Biochemist: Our target is a helix-turn-helix conjugative transposon-like domain-containing protein from Eubacteriales, possibly a single domain of it: MVPEIYQGIVAYQSGDSTAAWTLVQKFTPLLKHYAFILHREDGFEDLQCYFLSLLKTLSLERLSSTSDGAIIKYIAISMHIFVFSLQTSFFRLWLDIIEGGFRL

The starting binder is a nanobody: QVQLVESGGGLVRTGGSLRLSCAASGSISSLPLVKWYRQAPGLQREWIATISFFGPNRYASSVEGRFTGSRENEETVYLYLNNLEPEDTAVYYCEVLDPPAPRYYWGQGTQVTVSS

Here is the predicted structure of the unmutated complex.
Amino acid sequence: MVPEIYQGIVAYQSGDSTAAWTLVQKFTPLLKHYAFILHREDGFEDLQCYFLSLLKTLSLERLSSTSDGAIIKYIAISMHIFVFSLQTSFFRLWLDIIEGGFRL
Amino acid sequence: QVQLVESGGGLVRTGGSLRLSCAASGSISSLPLVKWYRQAPGLQREWIATISFFGPNRYASSVEGRFTGSRENEETVYLYLNNLEPEDTAVYYCEVLDPPAPRYYWGQGTQVTVSS
């Protein structure tokens, strides 16, 4: 049987936006978890935006496994890295503000 | 690289209206998610709106019903400010998430001044 998540990503990459939203619904607990950690106003939209971008650009032929579990793990790792990257960028911006007139 | 240009600010009387715009240039080819913030002198930056190509727009309670966002195209987003009050006086910023980077980008801001 072809894995459900794999099939949904194939459909999305082929232009089926309904498949994309089915996947968003399935991953909503994960997205909300990271939105809570991100702690930005309306941060859930950020996670949805990144999630959709990730699914659209994922190179399916490069996956070592197409099982639902393997894809879930890949997505979870990618979401974790995304959130950490945003927090690092935000911290860097805050440092730039504190240092004020030293940036050109 | 990426620059965001906010424009459309100005001086307006209480009850007036303005249209702000957020336009991307450089390497960003689209604006899938745009957030508007404002900062009045001596106050913290305040989130006011999220304008999305993939979902409904959302607004802070302080501006809901008075401010409306719209998408002109993939490169330009508008924020309509209606029934303006002196408390809306601030520098307004747009913030864009570039998902492939991933990173946030900010504009220089546009001043809105509401006189009584």

How does it sit?

Structural biologist: It lies against target helices and an adjoining loop. With sequential rather than antibody numbering, binder K35, E95 and Y104 meet the target's charged R40 and D46, while binder L33, F54 and L97 gather around target C49. All structures and binding changes here come from a model's prediction of each variant's interface, not from measurement.

Biochemist: What does K35H/F54Q do?

Structural biologist: In CDR1, K35 forms a salt bridge with target D46 and hydrogen bonds to the loop backbone. In CDR2, F54 contacts target W21, Q48, C49 and L52. Predicted binding is greatly reduced. No reliable pose emerges, perhaps because both a charge and a hydrophobic surface are lost.

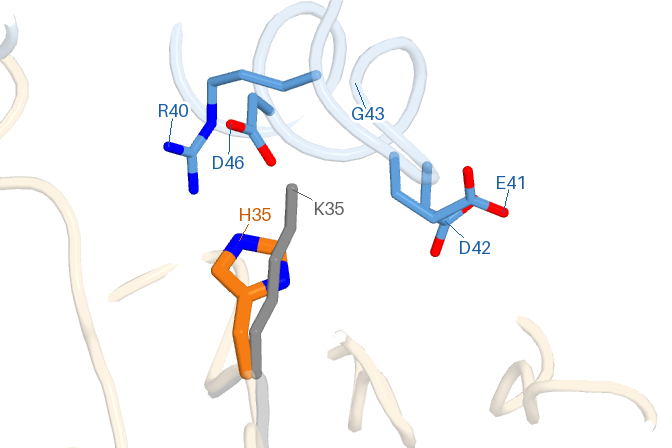
K35H is overlaid on the parent pose, with the old side chain gray, the new one orange and target residues, including R40 and D46, blue. These views use one predicted model apiece and draw its polar contacts as dashes; the description keeps to bonds found in a majority of the models.

Biochemist: And L97N/Y104W, in CDR3?

Structural biologist: L97 rests against target D46 and C49, while Y104 hydrogen bonds to target R40 and D46. This design underperforms badly in silico and cannot be placed confidently. Asparagine may be too polar, and tryptophan lacks tyrosine's hydroxyl.

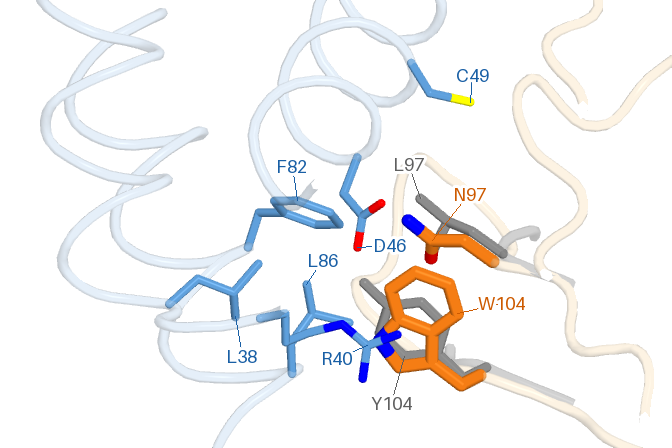
L97N/Y104W is overlaid on the parent pose near target R40, D46 and C49.

Biochemist: What about S52A/L97V?

Structural biologist: S52, in CDR2, grazes target E45, and L97 meets target D46 and C49. The pair is predicted to be very damaging. The pose is uncertain, though valine may be too short to replace leucine.

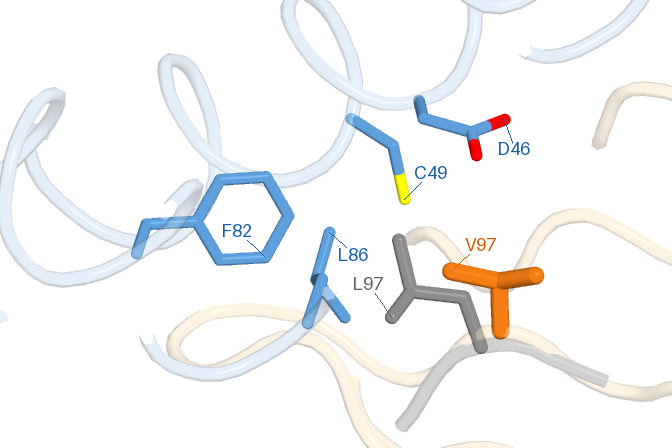
L97V is overlaid on the parent pose near target D46 and C49.

Biochemist: How does E95D/P99F fare?

Structural biologist: In CDR3, E95 forms a salt bridge with target R40, and P99 touches target Y50 and S53. Predicted binding is sharply reduced, with no dependable pose. The shorter aspartate might miss the arginine, or replacing proline might reshape the loop.

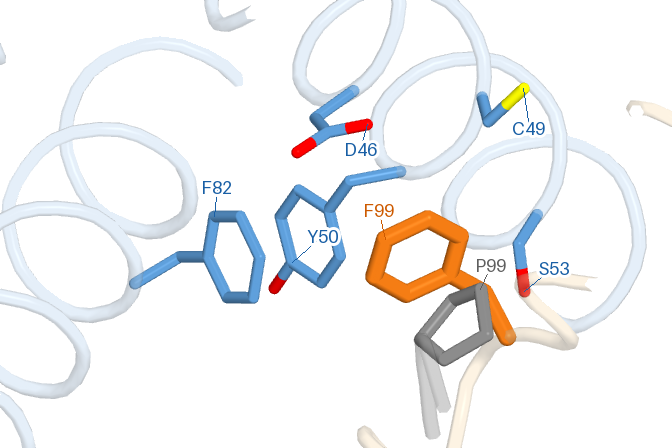
P99F is shown with target Y50, S53 and F82.

Biochemist: And K35F/L97Y?

Structural biologist: Both original residues contact target D46, the lysine through its charge. The design strongly underperforms in silico. It has no convincing placement, and two aromatic rings plausibly crowd that acid without balancing it.

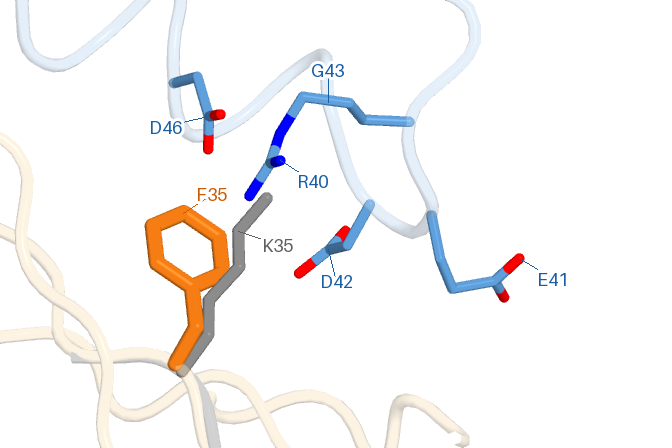
K35F is overlaid on the parent pose near target R40 and D46.

Biochemist: What happens with P99F/P100T?

Structural biologist: P99 lies against target Y50 and S53, and P100 only brushes the latter. Predicted binding is improved, so this becomes the parent sequence, the basis for further substitutions. F99 adds target C49 and F82, while T100 makes no lasting contact. The ring probably fills a hydrophobic patch, although neither substitution is isolated. That casts suspicion on E95D in the earlier pair.

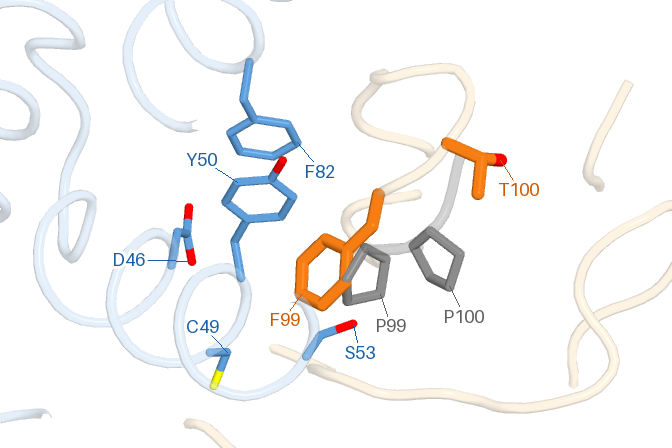
P99F/P100T is shown with target C49, Y50, S53 and F82.

Biochemist: What about K35Q/Y104K?

Structural biologist: K35 and Y104 both engage target D46, and Y104 also holds target R40. This is predicted to be highly damaging. No trustworthy pose results; possibly glutamine forfeits the salt bridge while the new lysine repels the arginine.

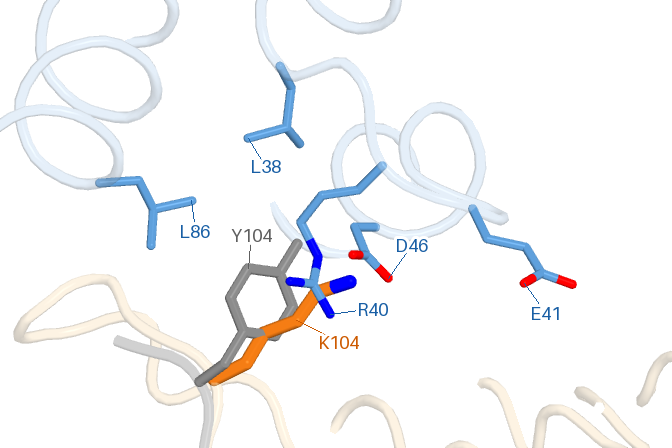
Y104K is overlaid on the parent pose near target R40 and D46.

Biochemist: And P102I/Y104V?

Structural biologist: P102, in CDR3, sits on target F82, S85 and L86, while Y104 spans target R40, D46 and L86. Predicted binding is greatly reduced. I102 keeps proline's partners, but V104 touches only target F90, suggesting that the lost tyrosine contacts matter.

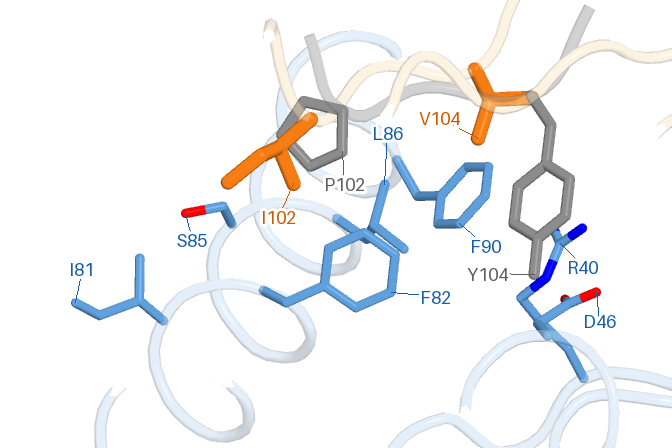
P102I/Y104V is shown with target R40, D46, F82 and F90.

Biochemist: What does F54Y do?

Structural biologist: In the current parent sequence, F54 contacts target L52 and S53. The substitution is predicted to be advantageous and is carried forward. Y54 keeps both and adds target C49 and K56. A ring with a polar tip seems suited to this partly hydrophobic, partly polar surface.

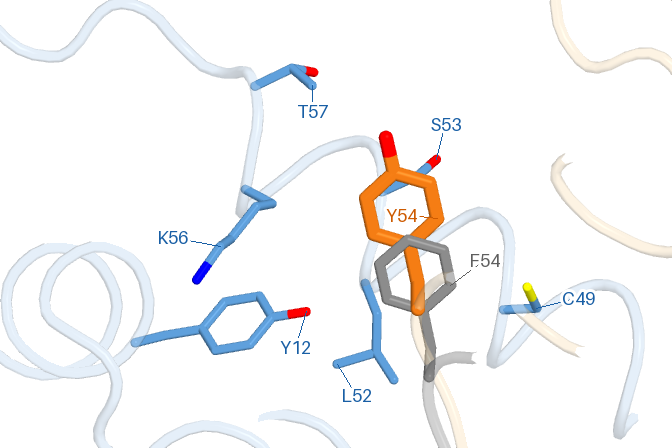
F54Y is shown with target C49, L52, S53 and K56.

Biochemist: And S52L?

Structural biologist: S52 now just skims target C49. Predicted binding is essentially unchanged, so serine stays. Leucine reaches target E45, but contacts elsewhere are both gained and lost, which may cancel out.

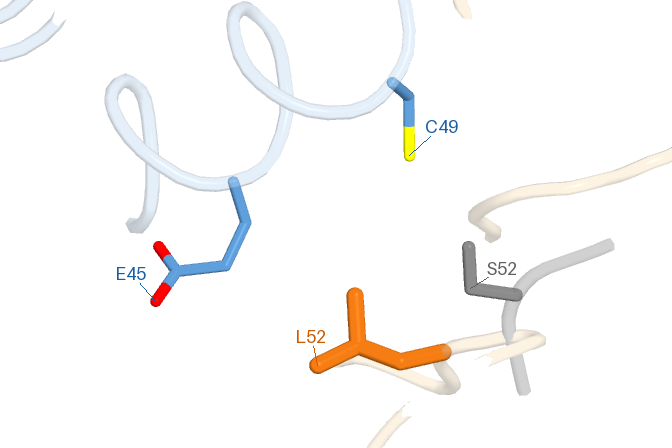
S52L is shown with target E45 and C49.

Biochemist: How about P102V/Y104D?

Structural biologist: P102 covers target F82, S85 and L86, and Y104 bonds to target R40 and D46. The design underperforms severely in silico, without a credible pose. Aspartate is probably too short to span that pair and may repel the acid.

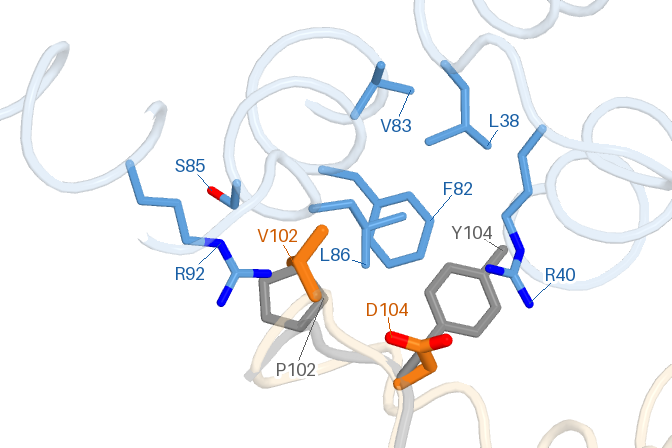
P102V/Y104D is overlaid on the parent pose near target R40, F82 and L86.

Biochemist: And K35L/S52G?

Structural biologist: K35 pairs with target D46, while S52 hardly meets target C49. Predicted binding is much reduced, and the placement is unresolved. Leucine cannot form the salt bridge, and glycine may loosen CDR2.

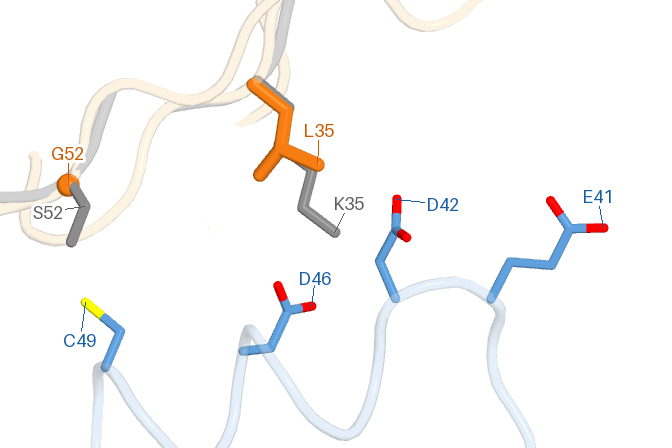
K35L/S52G is overlaid on the parent pose near target D46 and C49.

Biochemist: What comes of P32I/G55L?

Structural biologist: P32, in CDR1, grazes target C49, and G55, in CDR2, has no consistent partner. The design outperforms the parent sequence in silico and replaces it. I32 remains peripheral, whereas L55 settles against target Q48, C49 and L52. Filling that space with a hydrophobic side chain is a plausible explanation, but the two effects are not separated.

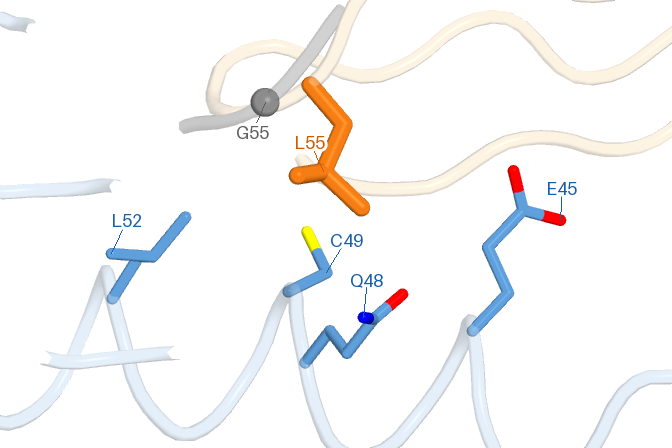
G55L is shown with target Q48, C49 and L52.

Biochemist: What about F99L/Y104L?

Structural biologist: F99 contacts target C49, Y50, S53 and F82, and Y104 bonds to target R40 and D46. Predicted binding is reduced. L99 retains only target Y50 and F82, while L104 touches target R40 and F90 without hydrogen bonds. Leucines apparently replace only part of what the aromatic residues supply.

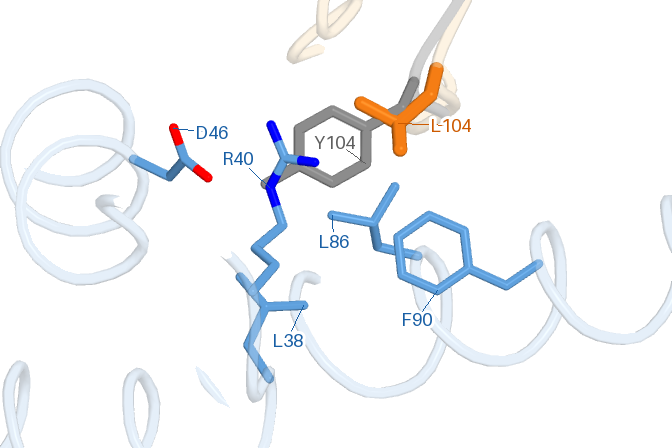
Y104L is shown with target R40, D46 and F90.

Biochemist: And S52W/Y104I?

Structural biologist: S52 lightly touches target C49, and Y104 holds target R40, D46 and L86. The pair is predicted to be very damaging. The pose shifts: W52 meets target E45, Q48, C49 and L52, I104 moves to target I97, and binder Y54 loses most of its partners. Added bulk, lost hydrogen bonds or both could displace the nanobody.

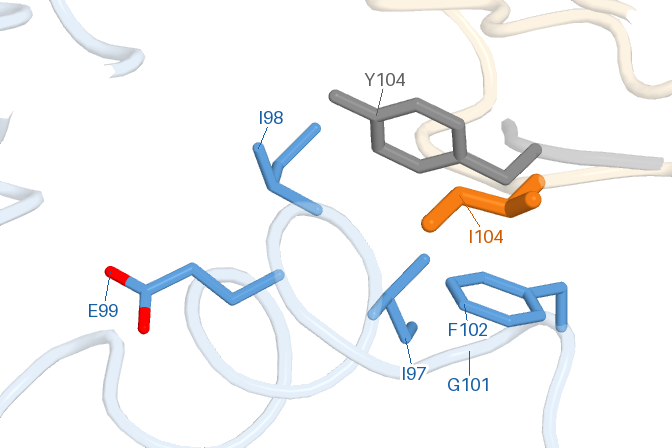
Y104I is shown near target I97, with the old binder overlaid on the new pose.

Biochemist: How does Y54H/L97I fare?

Structural biologist: Y54 lies along target C49, L52, S53 and K56, and L97 now contacts target D46, F82 and L86. Predicted binding is greatly reduced. H54 gains a hydrogen bond to target Y12 but loses target K56, and binder I97 misses target L86. The new bond seemingly cannot offset poorer packing.

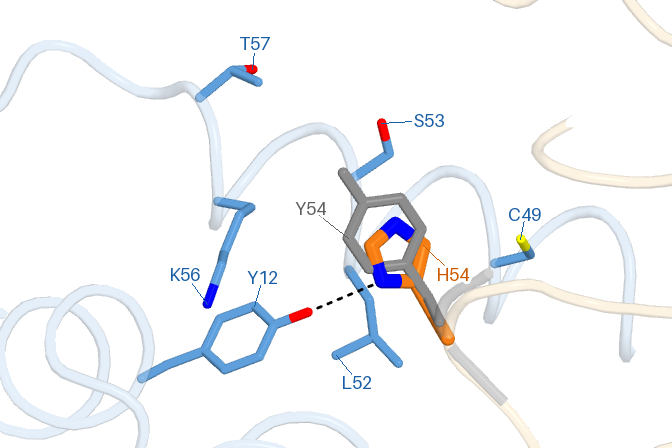
Y54H is shown with target Y12, L52 and K56.

Biochemist: And L97V/R103W?

Structural biologist: L97 touches target D46, F82 and L86, while R103, in CDR3, meets target S89. The design underperforms markedly in silico. W103 hydrogen bonds to target S89 and adds target T88 and R92, but V97 no longer reaches target D46, and binder Y104 loses its bond to that acid. Gains at the edge may not repay losses at the centre.

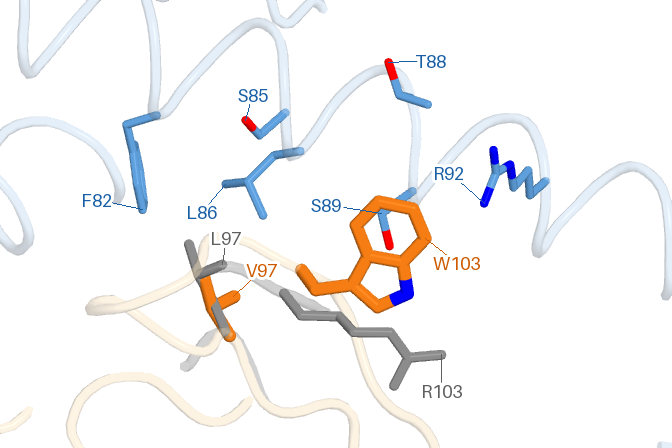
L97V/R103W is shown near target F82, S89 and R92, with the old binder overlaid on the new pose.

Biochemist: What does Y104E do?

Structural biologist: Y104 bonds to target R40 and D46 and leans on target L86. Predicted binding is sharply reduced. Glutamate forms a salt bridge with target R40 and touches target F90, but loses the other partners. This single substitution suggests that charge pairing cannot replace tyrosine's ring and hydroxyl.

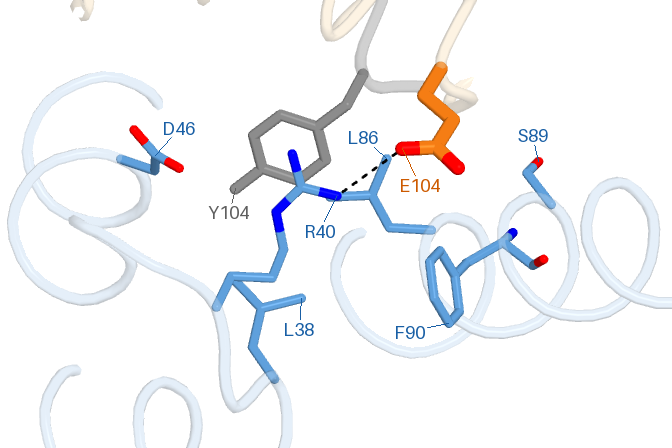
Y104E is shown with target R40, D46, L86 and F90.

Biochemist: And S52M/Y54N?

Structural biologist: S52 brushes target C49, while Y54 covers target C49, L52, S53 and K56. The pair is predicted to be damaging. M52 rests on target C49 and N54 hydrogen bonds to that residue's backbone, probably too little to replace the ring's broad contact.

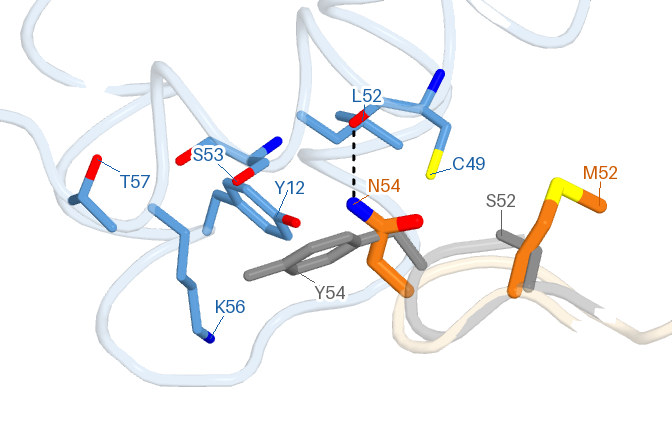
S52M/Y54N is shown with target C49, L52, S53 and K56.

Biochemist: Which design is best overall?

Structural biologist: The one carrying P32I/F54Y/G55L/P99F/P100T. Its predicted binding is greatly improved over the start, and its interface is modelled confidently. Its sequence is: QVQLVESGGGLVRTGGSLRLSCAASGSISSLILVKWYRQAPGLQREWIATISFYLPNRYASSVEGRFTGSRENEETVYLYLNNLEPEDTAVYYCEVLDFTAPRYYWGQGTQVTVSS

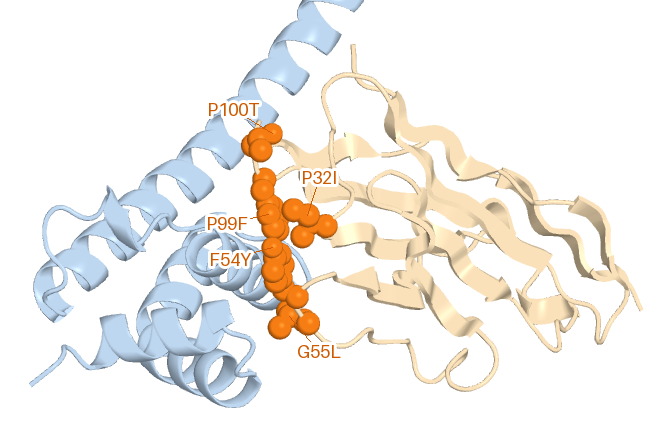
The final complex shows the target in pale blue and the binder in pale orange, with side chains that differ from the start as orange spheres.

Biochemist: So what does this target want from a binder?

Structural biologist: The predictions favor a preserved polar centre with fuller packing around it. Binder K35 supplies a positive charge for target D46, binder E95 a negative one for target R40, and binder Y104 hydrogen bonds to both. Every design replacing any of these, or binder L97, underperforms in silico, although only Y104 is changed alone.

On the target helices, the predictions favor binder tyrosine at 54, leucine at 55 and 97, and phenylalanine at 99, with P102 retained against target F82 and L86. Binder I32 and T100 come along without clear contact roles, and leucine at 52 is predicted to be merely tolerated. They argue against removing the central charges, shortening E95 or L97, or trading the binder's aromatic residues at 54, 99 and 104 for smaller ones, even when a new hydrogen bond or salt bridge appears.